Interviewer: The target is an SMI1 / KNR4 family (SUKH-1) protein from Eubacterium ruminantium: MSLSECITILEELYEKDIKIKEGCEEESKRFQVPDKLRDFYSLFQSIKMPFGRIYPIDEGLEMSQDEPFKSEGWFCFGQDDYFSFWLCKNTPDSEGMSFTAWDHEMEEEIDDPAFGSIEEFLLFLSDEYMDSELATMCKVYVSGYCREAMKEMMEVKKAFHSPVSMLDLKDKATKGTCMIKEGFHYYQARKIIRELNLKYLKVTLKKTKEWY

The starting minibinder is: MIEEILREVRELARLFEKYGDELDPEAYHYVERSIYKFLRAIESGSVPPAQLEFQYKRFLRSPAFRRFRAIVASS

Modelled complex:
Amino acid sequence: MSLSECITILEELYEKDIKIKEGCEEESKRFQVPDKLRDFYSLFQSIKMPFGRIYPIDEGLEMSQDEPFKSEGWFCFGQDDYFSFWLCKNTPDSEGMSFTAWDHEMEEEIDDPAFGSIEEFLLFLSDEYMDSELATMCKVYVSGYCREAMKEMMEVKKAFHSPVSMLDLKDKATKGTCMIKEGFHYYQARKIIRELNLKYLKVTLKKTKEWY
Amino acid sequence: MIEEILREVRELARLFEKYGDELDPEAYHYVERSIYKFLRAIESGSVPPAQLEFQYKRFLRSPAFRRFRAIVASS
């Protein structure tokens, strides 16, 4: 998976909740960053996501001067919104692993690196966030039922674990909109809709109003 | 290391079967899915050991698991 494919996936999942600032290739060459982050910083200055942020190079360099990062050879390139730093080893391990996270409140030592690329690392953090109690919740609705959509309706019902009967789904989604699930993770629902690639049915989501 | 995680997850599965119903619904489903995910990942060998250990440590620190652990400890 390429870096551009990874960022496209994140943009599709998070839309207006992800904020990306363009990078500068000259800046990425001038500063001492790990090789595994050089392509990222050539394309991007920073990224803010619902599950955390990636620092601009200058902030990352400043953070990396702190212990234990400096003495243990870590570049601190980001963080979540709590106590977890995102770390890239300056020199990859013998298996090419470079990326880990460290909760400096909960852990005495930094874990060995567990990911070989920023793409794998970010997508893992994204999947973890979407399944967490911190993620936004939603109601799931279906409309546009027609005869050709029968297989799609069964797939949608299965994917969202909908308790609504197939008879009710057909009646309500043919003439209007049927709520098929409530209390579902919003970004997980968006991922499911993307993966289903529906041709006939329309699935829409309504975020719960807890943060509005 | 993998064997230690497997033994721990099997014990968690046993405890979850006994005490899981005392959790709120969101924590119940999160802990259930996590235990099942770890058992499948270990059995299939589909996840590199370093990544599995990383994910397991994060699960142990999760709020849902901490609530589960508190229930087990009070029993």

Designer: Every structure and outcome here is computed, and none has been confirmed by experiment.

Interviewer: The first trial is Y30K/F54P. Binder Tyr30 grazes target Asp131, and Phe54 rests against target Thr100, Ala101, Ala114, Phe115 and Phe124. Is predicted binding impaired?

Designer: Yes, severely, and no reliable pose emerges. Proline removes an aromatic ring from a largely hydrophobic patch and may distort helix 3, though Lys30 could share the blame.

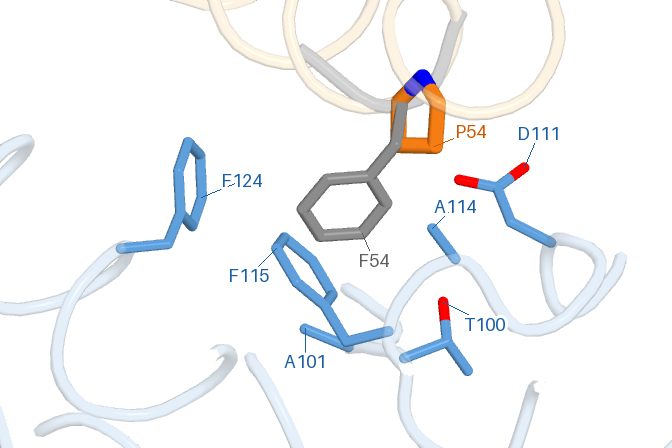
F54P overlaid on the earlier pose near target Phe115 and Phe124, with the old side chain gray, the new orange and target residues blue. These views use one predicted model apiece and draw its polar contacts as dashes; a bond that most other predictions lack is treated as absent in the text.

Interviewer: A27K/F54I changes that phenylalanine and binder Ala27, which brushes target Glu133. True or false: the predictions favor this pair.

Designer: False; they strongly disfavor it, and the binder's placement is uncertain. Isoleucine is hydrophobic but may fit worse than a flat ring, or Lys27 may crowd the interface.

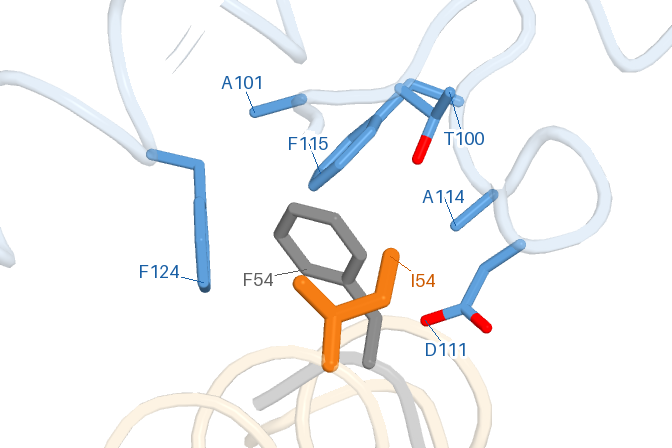
F54I beside target Ala114, Phe115 and Phe124.

Interviewer: Binder Glu26, in helix 2, sits near the equally negative target Glu133. Does E26P improve predicted binding?

Designer: Yes, greatly, and it becomes the reference. Pro26 nestles against target Glu133 and Trp211. Binder Pro25 also reaches Trp211, and Arg33 settles against target Asp131 and Gln188, although Lys57 loses its salt bridge to target Asp111. The change probably relieves repulsion while offering a nonpolar ring, and proline is usually tolerated near a helix's start.

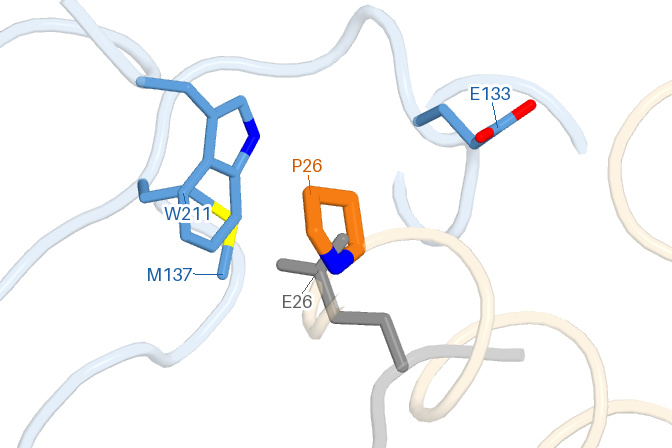
E26P with target Glu133 and Trp211.

Interviewer: Binder Tyr30 now lies against target Asp131 and Ser132, and Phe54 remains on its hydrophobic patch. What is the expected net effect of Y30S/F54N?

Designer: A large loss, with no dependable pose. Small polar side chains presumably cannot cover the surface those rings did, but their effects are inseparable here.

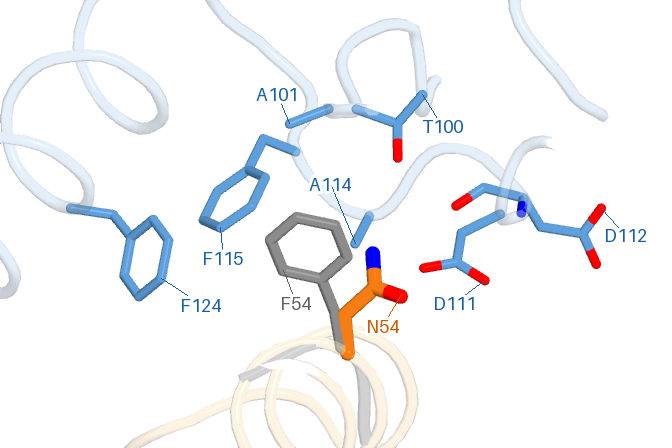
F54N overlaid on the earlier pose near target Phe115 and Phe124.

Interviewer: Binder Arg61 forms salt bridges with target Glu107 and Asp111, and Arg67 with target Glu133. Is R61M/R67L predicted to bind more strongly?

Designer: No, more weakly. Met61 touches target Met106 and Glu107, while Leu67 has no lasting partner. Binder Lys57 takes over the bridges to Glu107 and Asp111, apparently without making up for the positive charge lost opposite an acidic surface.

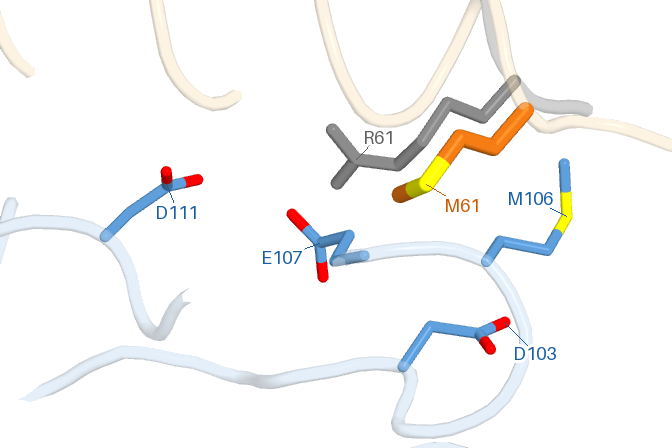
R61M among target Met106, Glu107 and Asp111.

Interviewer: A27I/R61A replaces the same Arg61, plus the alanine skimming target Glu133. Is it worth pursuing?

Designer: No, predicted binding is far worse and the pose is unresolved. Alanine cannot form salt bridges, and isoleucine may be too bulky at position 27.

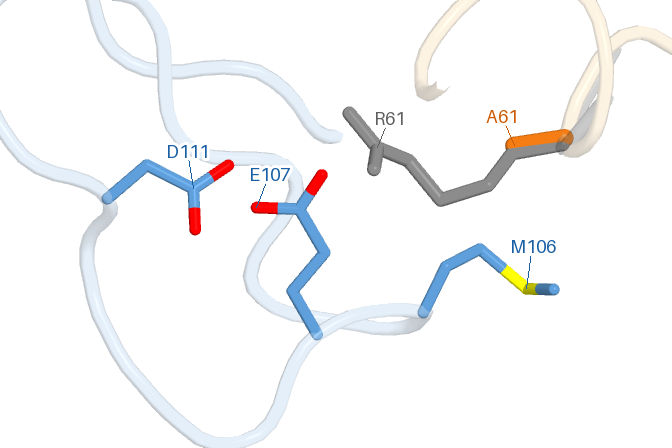
R61A facing target Glu107 and Asp111.

Interviewer: Binder Arg33 bridges to target Asp131 and leans on target Gln188. Does R33L impair binding in the model?

Designer: Yes. Leu33 keeps only a contact with Asp131. A greasy side chain is probably a poor partner for that carboxylate.

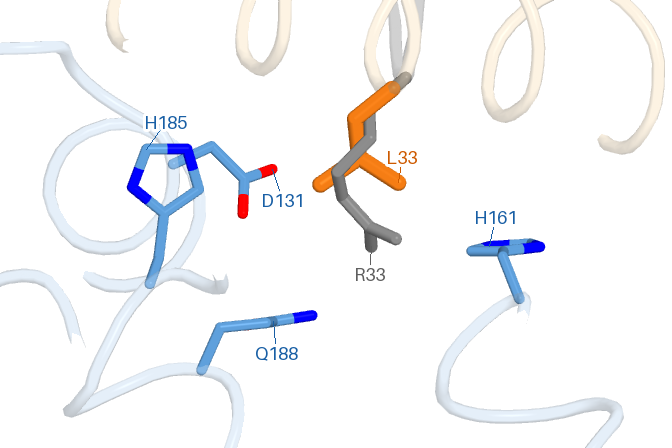
R33L near target Asp131 and Gln188.

Interviewer: R33A/R67E replaces the arginines paired with target Asp131 and Glu133. True or false: this would favor modelled binding.

Designer: False; it is about unchanged, so the reference stays. Ala33 still touches Asp131, and Glu67 makes no persistent contact. Binder Ala27 gains a backbone hydrogen bond to Glu133, and binder Asp24 no longer sits near that acid. These shifts may compensate, so neither bridge looks indispensable.

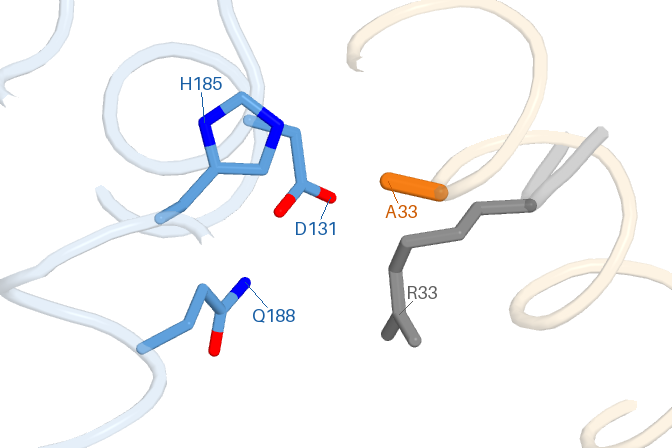
R33A near target Asp131 and Gln188.

Interviewer: Binder Arg58, in helix 3, lies over target Phe124 and pairs with target Glu128. Does R58W improve predicted binding?

Designer: No, it worsens it. Trp58 touches target Ala101, Phe124, Leu125 and Glu128, but cannot form a salt bridge. Binder Lys37 also switches from target Asp127 and Asp131 to Glu128. The extra hydrophobic contact seems not to repay the disturbed charge pairing.

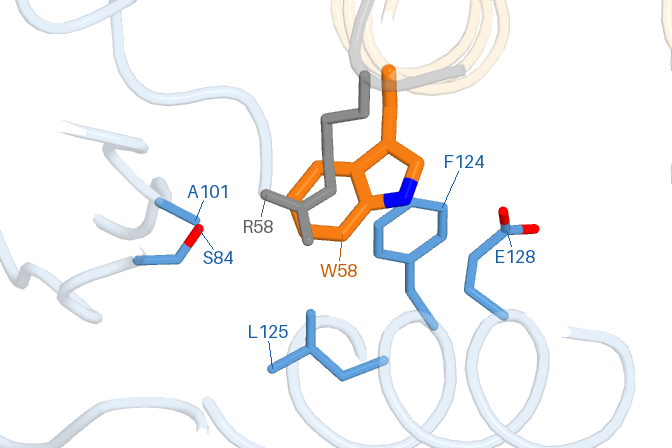
R58W among target Phe124, Leu125 and Glu128.

Interviewer: Binder Gln51 rests on target Phe115. What net effect is computed for Q51A?

Designer: A loss. Ala51 only skims target Ala114 and Phe115, so a methyl group is probably too small to cover this spot.

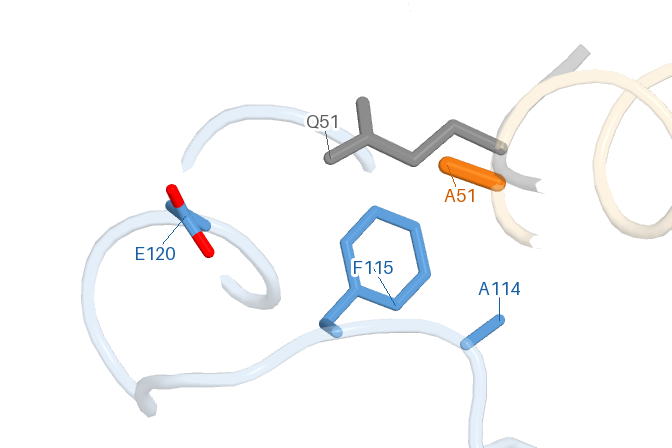
Q51A beside target Ala114 and Phe115.

Interviewer: Binder Asp24 is a loop residue near target Glu133, and Lys37 bridges to target Asp127 and Asp131. Is D24E/K37A predicted to bind more strongly?

Designer: No, much more weakly. Neither new residue holds a contact, and binder Pro26 and Arg33 lose some of theirs. Lys37 may secure helix 2 against those acids, but this pair cannot isolate its role.

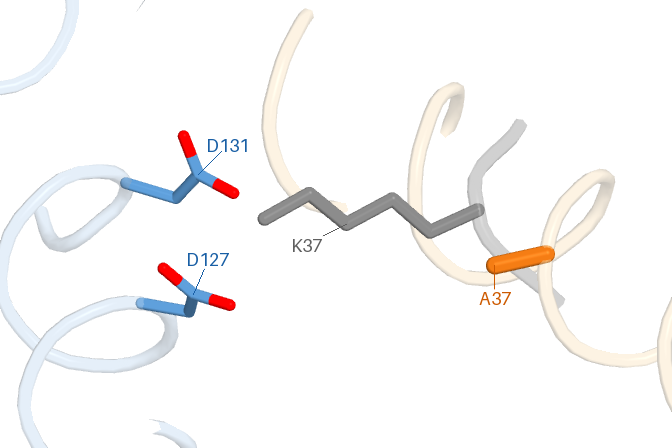
K37A opposite target Asp127 and Asp131.

Interviewer: R33H/F54Y alters the arginine at target Asp131 and the ring against target Phe115 and Phe124. Is it worth pursuing?

Designer: Not for binding, which is predicted to stay about level. His33 hydrogen-bonds to Asp131. Tyr54 keeps the aromatic contacts and adds hydrogen bonds to target Thr100 and the Ala101 backbone. Both plausibly preserve the old residues' roles, but neither is carried forward.

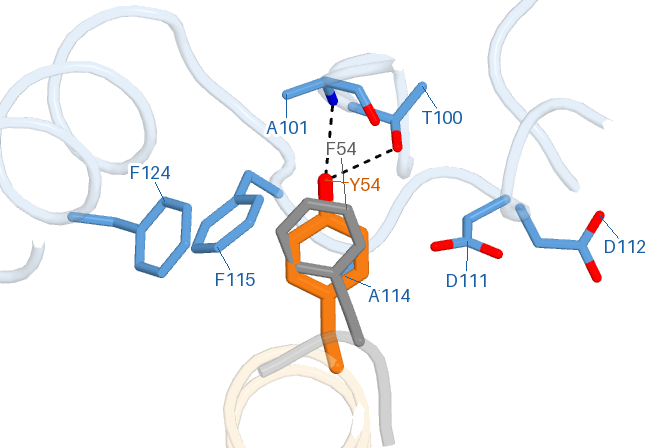
F54Y with target Thr100, Ala101, Phe115 and Phe124.

Interviewer: R33S/P63V changes that Asp131 partner again, along with binder Pro63 in helix 4, which just reaches target Glu133. Is predicted binding impaired?

Designer: Yes, badly. Ser33 touches Asp131 without a bridge, and Val63 still grazes Glu133. Since alanine at 33 was tolerated in another pair, the contacts don't explain so large a drop.

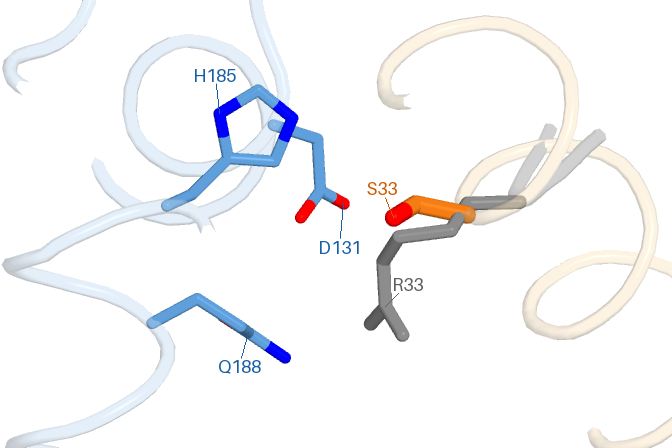
R33S near target Asp131 and Gln188.

Interviewer: A27V/Q51Y changes the binder residues beside target Glu133 and Phe115, respectively. True or false: the model favors it.

Designer: False; it fares far worse, with no trustworthy pose. Every enlargement of Ala27 has had this result, suggesting limited room, but each came with another change, and Tyr51 could itself be too large.

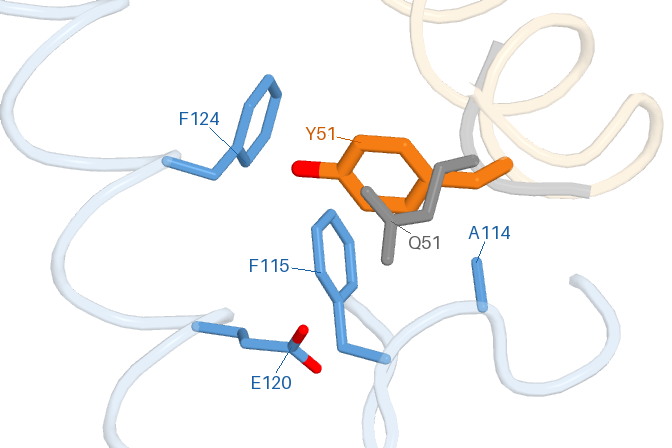
Q51Y overlaid on the earlier pose near target Ala114 and Phe115.

Interviewer: Binder Pro25 sits against target Trp211, and His29 against target His185. Does P25D/H29Q improve expected binding?

Designer: No, it weakens it. Gln29 hydrogen-bonds to the target Gly183 backbone and touches Phe184 and His185. Asp25 leaves Trp211 and brushes target Glu182 and Gly183. Trading a ring contact for an acid near another acid may be the cost.

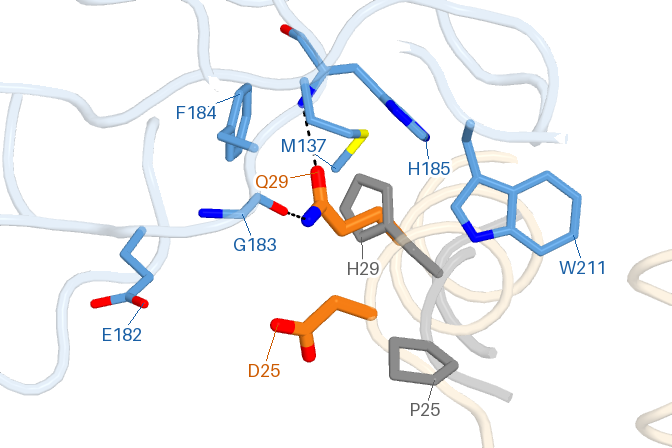
P25D/H29Q with target Glu182, Gly183, His185 and Trp211.

Interviewer: Q51T/F65Y changes the glutamine on target Phe115 and binder Phe65, which has no consistent target contact. What is the predicted net effect?

Designer: A gain, making this the reference. Thr51 keeps the Phe115 contact and hydrogen-bonds to the target Ala114 backbone, while binder Pro48 reaches target Met97. Threonine's compact shape and hydroxyl offer a likely explanation, though Tyr65, still without a steady partner, might help indirectly.

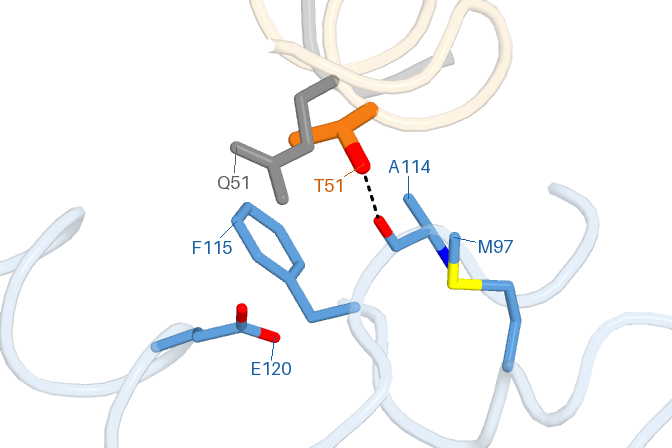
Q51T with target Met97, Ala114 and Phe115.

Interviewer: Binder Arg33 still pairs with target Asp131. Is R33E predicted to bind more strongly?

Designer: No, far more weakly. Glu33 hydrogen-bonds to target His161 instead, and binder Lys37 loses its bridge to target Asp127. Repulsion from Asp131 is the likely cause.

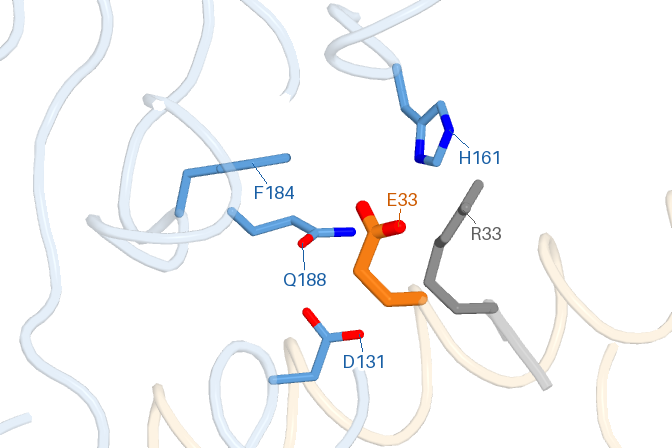
R33E near target Asp131 and His161.

Interviewer: Which design comes out best overall?

Designer: E26P/Q51T/F65Y, with a confidently modelled interface and far better predicted binding than the start: MIEEILREVRELARLFEKYGDELDPPAYHYVERSIYKFLRAIESGSVPPATLEFQYKRFLRSPAYRRFRAIVASS

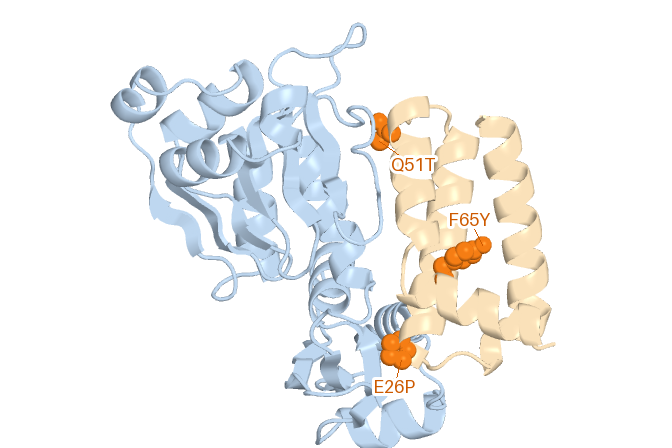
The final complex, with the target pale blue, the binder pale orange and the changed side chains as orange spheres.

Interviewer: What does this target want from a binder?

Designer: The predictions favor hydrophobic contacts flanked by positive charge. On helix 3, that means an aromatic ring at 54 against target Phe115 and Phe124, threonine at 51 by the target Ala114 backbone, and arginines at 58 and 61 for target Glu128 and Glu107. On helix 2, they favor prolines at 25 and 26 against target Trp211, alanine at 27, tyrosine at 30, and lysine at 37 for target Asp127 and Asp131. Arginine suits 33, although histidine and alanine are tolerated in combination.

They disfavor glutamate at 26 or 33, leucine at 33, alanine at 51 and tryptophan at 58. Losing the ring at 54, enlarging 27 and removing the charge at 37 or 61 also look unfavorable, though the evidence for those, as for positions 25 and 30 and for threonine at 51, comes only from paired changes.